A phenylalanine stands out from a helix on the rhodanese domain of Xenopus laevis dual specificity protein phosphatase 1-B, offering its aromatic ring to a binder. That domain is our target, and our binder is a nanobody of 118 residues.

Target sequence: RAHKCLILDCRSFFAFSSSSIIGSSNVRLSTIVKRRAKGSMGLEHIIPNEEQRGRLVAGMYEAVVLLDERTSELDMLRKDSTMMLAVNALSRDPRGSRIYFLKGGYETFSSQCPEFCN

Starting nanobody: EVQLVESGGRLVRTGGSLRLSCAASGSTFSIKELGWFRQAPGKEREVVALIDVDDRSTWHADFVKGRFTISRDNAKNTVYLQMNSLKPEDTAVYYCAAYDGDLDKAYWGQGTQVTVSS

In silico complex, binder last:
Amino acid sequence: RAHKCLILDCRSFFAFSSSSIIGSSNVRLSTIVKRRAKGSMGLEHIIPNEEQRGRLVAGMYEAVVLLDERTSELDMLRKDSTMMLAVNALSRDPRGSRIYFLKGGYETFSSQCPEFCN
Amino acid sequence: EVQLVESGGRLVRTGGSLRLSCAASGSTFSIKELGWFRQAPGKEREVVALIDVDDRSTWHADFVKGRFTISRDNAKNTVYLQMNSLKPEDTAVYYCAAYDGDLDKAYWGQGTQVTVSS
């Protein structure tokens, strides 16, 4: 049952590396990449790890969970935010995993579940 | 290669203010994030504040919110930490950090000592 959930942390490098959910992976998109890859953002930008990408495409994850620092409502996100771009890229995959997000982001999760954080 | 040099650390009274500076030099073109960390004797290094180079958004740890402010001067490649309402618990060596998005590598300064007396 472990490794059936792909957790993607859309916070910055230093925020992620300082403290994060155990087992999660960081999504890092530069402003330049966002500008050049609008609408055509591929899974290789969101999930650079080839093994994770292969498992996702093969339908081996039961869920993909997204988070940022503190978002509680997806409709309040900017369209060009890292988290929204990740949602859009994941939604274009025809095999489609169920996509969830952590309400309240890392701020809420780490205060409620510190034992699952590094 | 990026070099980071902190300055401004000194002894201050409780309730006082201090401004730290970090000058970045060298191959800084690919720097995506800058930040301040601190380490008190016998404790682990902890993140204080972060700034995104591209969109200039900032993040501050809860223990410094309302008291410390990170800012950046793009023209001079300098990042600042304004520290107000200082407490003895803020006593630490403060480190500047930079993340190079192209090299996927972090750089650290040598640190500057801040001591807050009763």
């Amino acid at each position: 049952r472990a490794h059936k959930c792909l957790i993607l942390d859309c916070r910055s490098f230093f925020a992620f590396s300082s403290s994060s959910i155990i087992g999660s992976s960081n999504v890092r998109l530069s402003t330049i990449v966002k500008r050049r890859a609008k609408g055509s953002m591929g899974l290789e930008h969101i999930i650079p790890n080839e093994e994770q990408r292969g498992r996702l495409v093969a339908g081996m994850y039961e869920a993909v969970v997204l988070l940022d620092e503190r978002t509680s409502e997806l409709d309040m996100l900017r369209k060009d935010s890292t988290m929204m771009l990740a949602v859009n890229a994941l939604s274009r995959d025809p095999r489609g995993s169920r996509i969830y997000f952590l309400k309240g982001g890392y701020e809420t999760f780490s205060s409620q579940c510190p034992e699952f954080c590094n | 290669e990026v070099q980071l040099v902190e300055s401004g650390g000194r002894l201050v009274r409780t309730g006082g203010s201090l401004r730290l500076s970090c000058a970045a030099s060298g191959s800084t073109f690919s720097i995506k994030e800058l930040g301040w960390f601190r380490q008190a004797p016998g404790k682990e290094r902890e993140v204080v504040a972060l700034i995104d180079v591209d969109d200039r958004s900032t993040w501050h740890a809860d223990f410094v919110k309302g008291r410390f402010t990170i800012s950046r001067d793009n023209a001079k490649n300098t990042v600042y930490l304004q520290m107000n309402s200082l407490k003895p618990e803020d006593t630490a060596v403060y480190y500047c950090a930079a993340y190079d998005g192209d090299l996927d590598k972090a750089y650290w300064g040598q640190g500057t000592q801040v001591t807050v007396s009763s």

All structures here, and all verdicts on whether binding rises, falls or holds, are computed rather than measured. Residues are numbered sequentially along each chain, with no antibody numbering scheme.

The phenylalanine is target F14, and in the starting model nanobody residues E33, F37, L50, A97, Y99 and A106 surround it. Each variant is compared with the parent sequence, meaning the best design so far.

Does the D104N variant bind the target more tightly than the starting nanobody does? No, it is predicted to bind less tightly. D104, in CDR3, forms a salt bridge with target R28. Asparagine keeps roughly the shape but removes the charge, so the charge probably matters, although the variant cannot be placed reliably on the target.

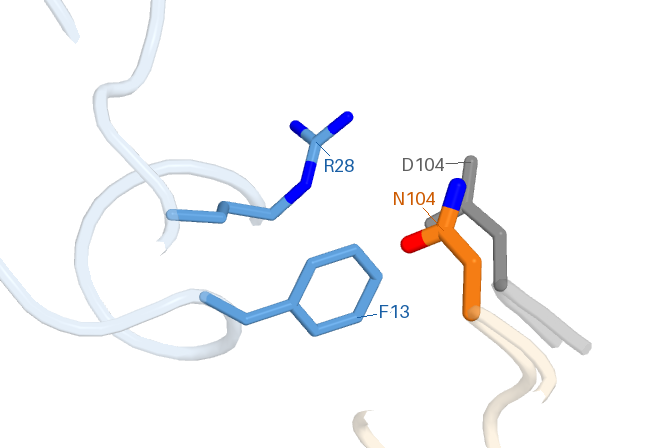
D104N near target F13 and R28, with the old side chain gray, the new one orange and target residues blue. Each close-up shows one of several predicted models, with close polar atoms joined by dashes; only those that persist from model to model count as bonds in the text.

Compared with the parent sequence, has E33L/D104S improved binding? No, predicted binding has declined sharply. In CDR1, E33 hydrogen bonds to target S12 and the backbone of F14, which a leucine side chain cannot do, while serine lacks the charge that pairs with target R28. The new arrangement is uncertain, and we cannot divide the blame between the mutations.

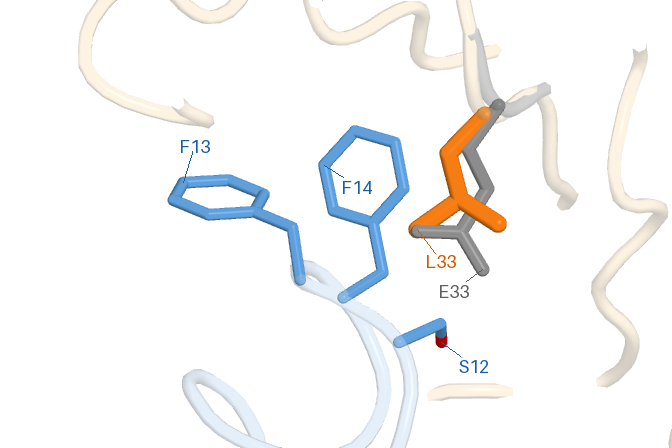
E33L, overlaid on the parent's pose, with target S12, F13 and F14.

What is your best estimate: does G101N strengthen, weaken or preserve binding? It roughly preserves it, by this calculation. The CDR3 glycine has no steady contact, whereas asparagine hydrogen bonds to the backbone of target L29. Elsewhere, nanobody D54 gains a salt bridge with target K34 and nanobody W59 loses its hydrogen bond to target E69, so gains and losses may cancel. The parent sequence stays.

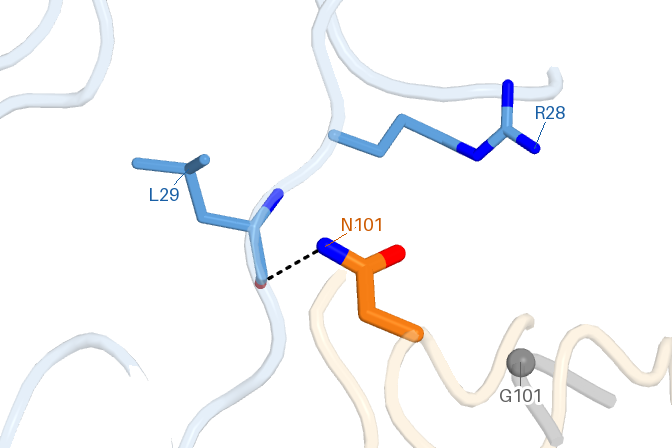
G101N beside target R28 and L29.

Does A106G hold the target more tightly than the parent sequence? No, less tightly, according to the prediction. The methyl group of this CDR3 alanine rests against target F14. The variant gives no dependable structure, but glycine presumably leaves a gap beside the ring and loosens the loop.

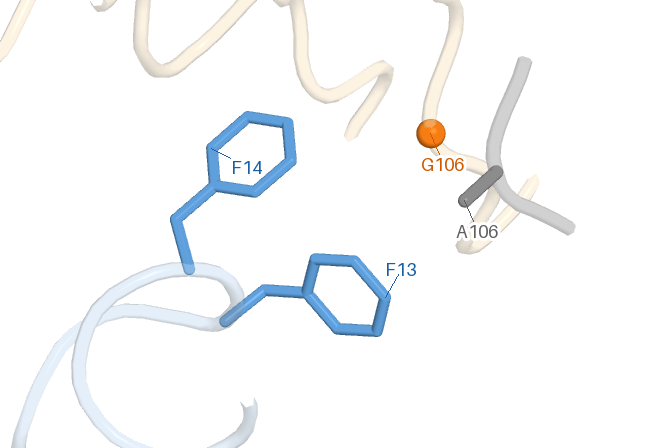
A106G beside target F13 and F14.

Does binding improve with a larger residue there, in A106F? No, computed binding falls steeply. Again the placement is unreliable, but a phenyl ring likely has no room where alanine meets target F14. With both smaller and larger residues faring worse, alanine seems a close fit.

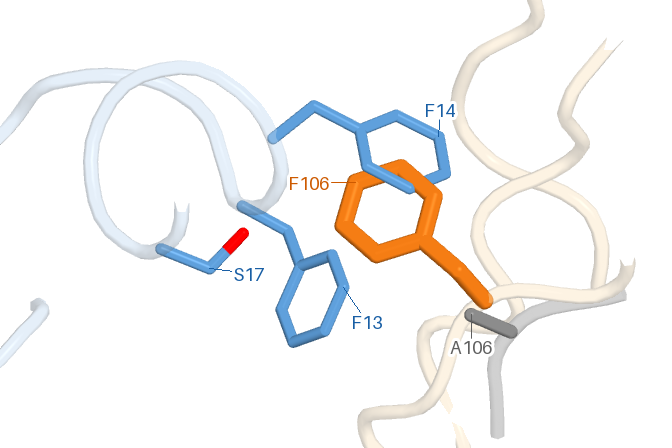
A106F, superimposed on the parent's pose, with target F13, F14 and S17.

Would you expect A97F to strengthen, weaken or preserve binding? It weakens it greatly, by this estimate. A97 is another CDR3 alanine lying against target F14. Crowding is the plausible cause, though we have no trustworthy model of the new complex to check.

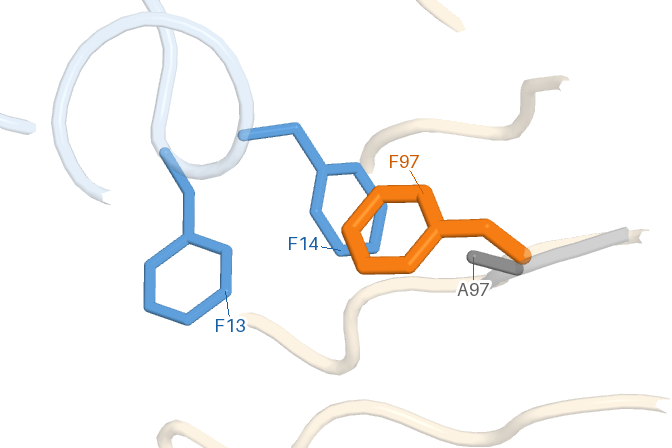
A97F, laid onto the parent's pose, with target F13 and F14.

Is the K32D variant a tighter binder than the parent sequence? Yes, it is predicted to be tighter. The CDR1 lysine leans on target S30, while aspartate only grazes S30 and T31, which explains little. The gains appear elsewhere: nanobody D102 hydrogen bonds to target S30 and touches I32, and framework W108 reaches target F14, although nanobody Y99 no longer lies against target R28. An acid may better suit a stretch of target that carries R28, K34 and R35. K32D joins the parent sequence.

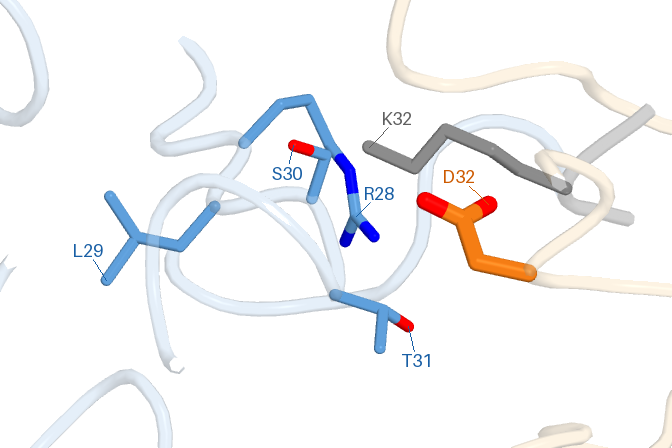
K32D alongside target R28, L29, S30 and T31.

Set against this new parent sequence, does D54Y/G101N show improved binding? Yes, modelled binding improves. In CDR2, D54 touches and hydrogen bonds to target T31. Tyrosine extends across target T31, K34, R35 and D80 and hydrogen bonds to D80, as suits a broad ring with a polar tip.

Nanobody G101 only brushes target S30, whereas asparagine settles against R28, L29 and S30 and bonds to the L29 backbone. Nanobody D32 also gains hydrogen bonds to target T31. G101N alone makes little difference on the earlier parent, but this comparison cannot apportion the credit. Both mutations are carried forward.

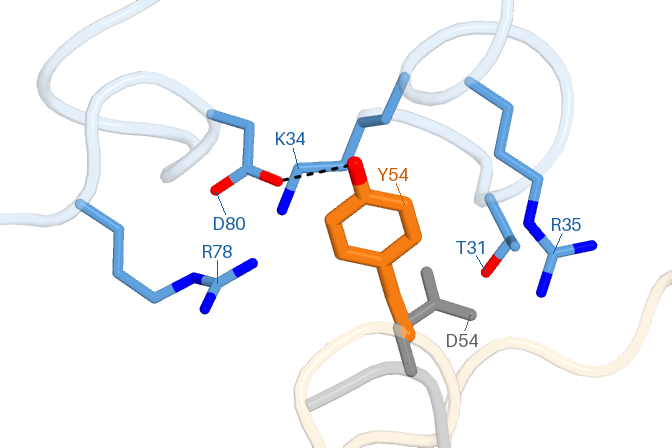
D54Y among target T31, K34, R35, R78 and D80.

Does D104L strengthen, weaken or preserve binding, would you say? It weakens it severely, by this estimate. The salt bridge to target R28 disappears, leucine finds no lasting partner, and nanobody D32 loses its hold on target S30 and T31. Together with D104N, this suggests that the position needs its negative charge.

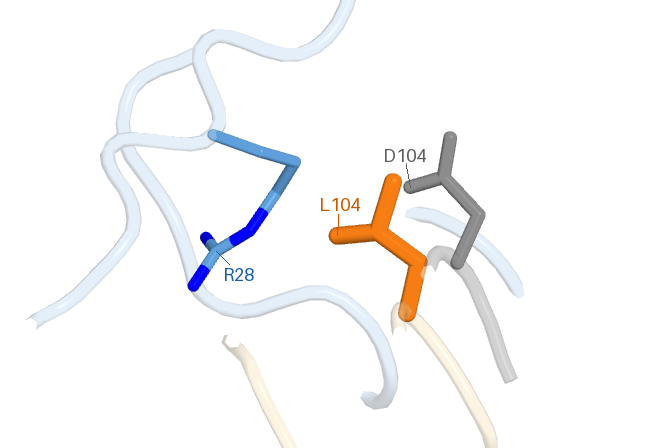
D104L with target R28.

Does Y54Q bind more tightly than the parent sequence does? No, far less tightly in the prediction. Glutamine still meets target T31 and K34, but gives up R35 and D80, including the hydrogen bond. A flexible amide apparently cannot replace the reach and flat surface of tyrosine.

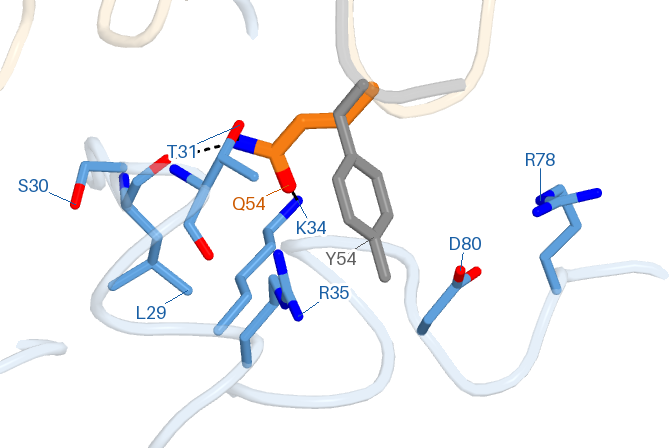
Y54Q facing target T31, K34, R35 and D80.

Has binding improved in the E33S/A97G variant? No, it is computed to decline. Serine loses the glutamate's hydrogen bonds to target S12 and the F14 backbone, and glycine scarcely reaches the ring that alanine touched. Nanobody A106 also slips from target F14, and nanobody Y54 loses its bond to target D80. Shortening both residues probably slackens the fit, but neither is tested alone.

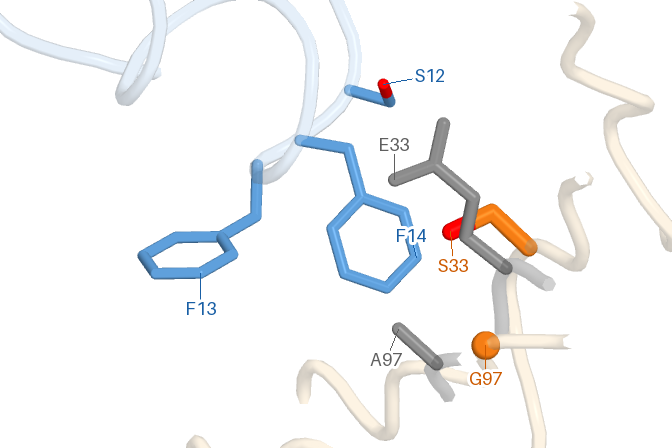
E33S/A97G around target S12, F13 and F14.

What is your estimate for Y99V: stronger, weaker or unchanged binding? Much weaker, by this calculation. The CDR3 tyrosine nestles against target F13 and F14. With valine, the nanobody adopts a different pose in which this residue just skims target T31. A short, branched side chain seems unable to sustain the aromatic cluster.

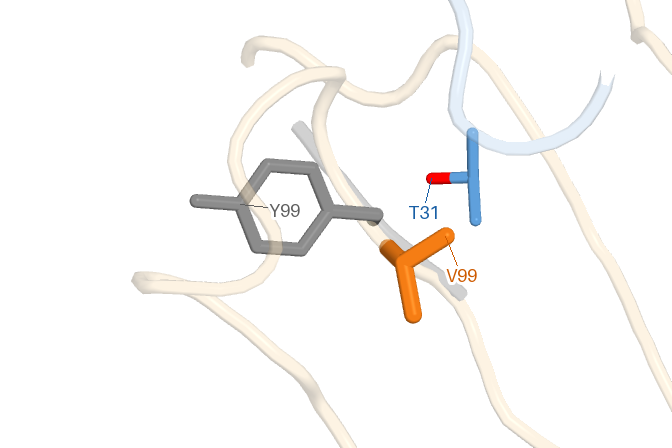
Y99V near target T31, with the parent nanobody overlaid on the new pose.

Does E33T/Y99L grip the target more tightly than the parent sequence? No, its predicted grip is far looser. The pose changes again: both positions leave the target's F14 patch, with threonine now against target T31 and leucine at its fringe. Losing the tyrosine might suffice, given Y99V, but the glutamate's hydrogen bonds are gone too.

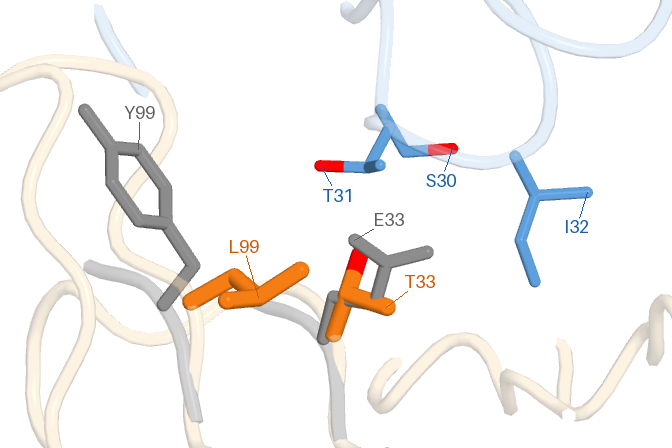
E33T/Y99L near target S30, T31 and I32, with the parent nanobody overlaid on the new pose.

Can you tell whether W59E improves on the parent sequence? It does not; predicted binding is about on a par. In CDR2, W59 touches and hydrogen bonds to target E69. Glutamate keeps touching E69, bringing like charges together, but also forms a salt bridge with target R70. Attraction may offset repulsion, and we keep W59.

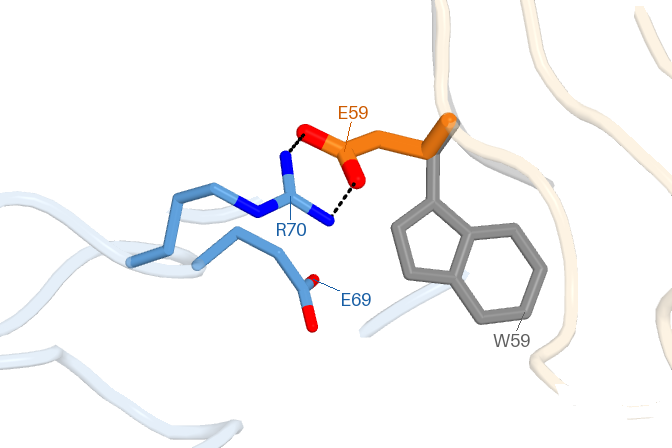
W59E with target E69 and R70.

Would D102L strengthen, weaken or preserve binding? It strengthens it, by this estimate. The CDR3 aspartate hydrogen bonds to target S30, while leucine makes only glancing contact with S30 and I32, so the contacts do not explain the gain. Perhaps leucine is easier than a charged group to withdraw from water beside the target's nonpolar I32. D102L enters the parent sequence.

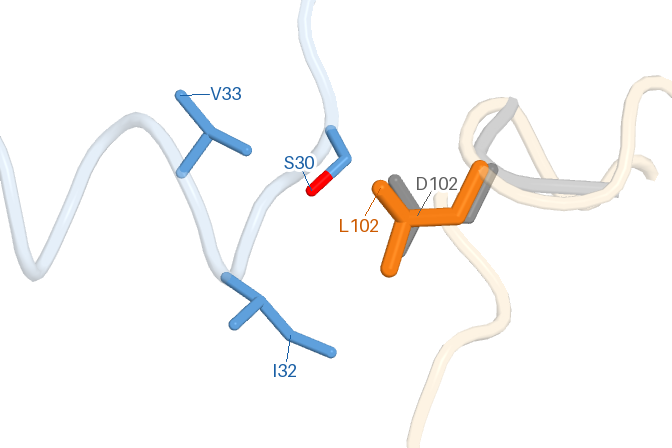
D102L near target S30, I32 and V33.

Does the Y99Q variant bind more tightly than this parent sequence? No, it is expected to bind far less tightly. Glutamine can hydrogen bond, but has no ring to set against target F13 and F14. No reliable pose emerges, yet the result agrees with the valine and leucine variants in pointing to a need for the aromatic ring.

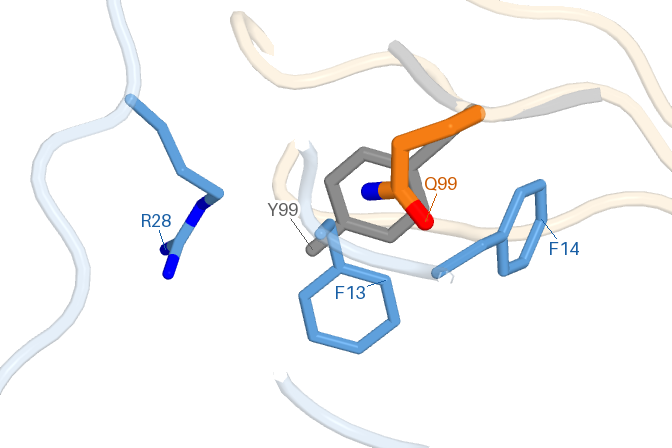
Y99Q, superimposed on the parent's pose, with target F13, F14 and R28.

Compared with the parent sequence, is binding better with Y54I/D55W? No, computed binding drops a long way. In CDR2, isoleucine replaces the tyrosine that spans target T31, K34, R35 and D80, and bulky tryptophan replaces an aspartate that hardly reaches target R78. The resulting complex is too uncertain to read. Y54Q makes the missing tyrosine a suspect, but D55W may contribute.

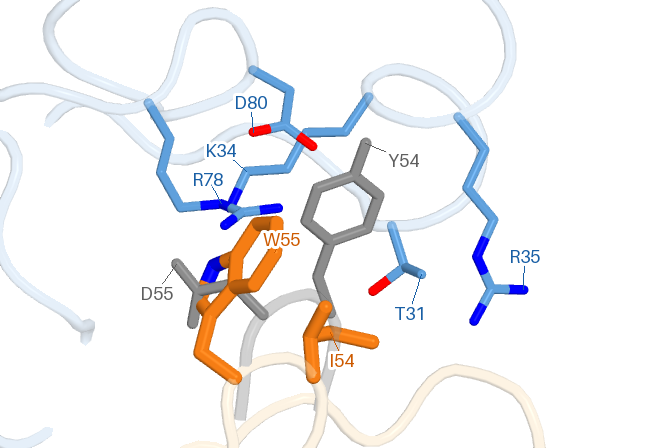
Y54I/D55W with target T31, K34, R35, R78 and D80.

The best design of the series is therefore K32D/D54Y/G101N/D102L. Its interface is modelled with confidence, and it is predicted to bind far better than the starting nanobody.

Final nanobody: EVQLVESGGRLVRTGGSLRLSCAASGSTFSIDELGWFRQAPGKEREVVALIDVYDRSTWHADFVKGRFTISRDNAKNTVYLQMNSLKPEDTAVYYCAAYDNLLDKAYWGQGTQVTVSS

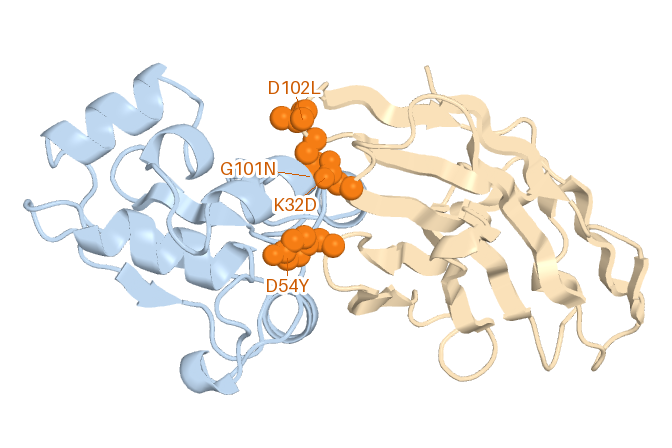
The whole final complex, with the target pale blue, the nanobody pale orange and side chains that differ from the start as orange spheres.

So what does this target want from a binder? The predictions favor a snug pocket around target F14, with an aromatic Y99, small alanines at 97 and 106, and a lining completed by nanobody F37, L50 and W108. They also favor keeping E33 for its bonds to target S12 and the F14 backbone, though it is only ever changed alongside another residue.

Around that pocket, they favor an acid at nanobody position 104 facing target R28, and a tyrosine at 54 reaching across to target D80. Along the target stretch from R28 to I32, the preferred nanobody has aspartate at 32, leucine at 102 and asparagine at 101, whose separate benefit is unproven. Position 59 accepts either tryptophan or glutamate. What the predictions discourage is bulk at 97 or 106, glycine at 106, an uncharged residue at 104, and the loss of the ring at either 54 or 99.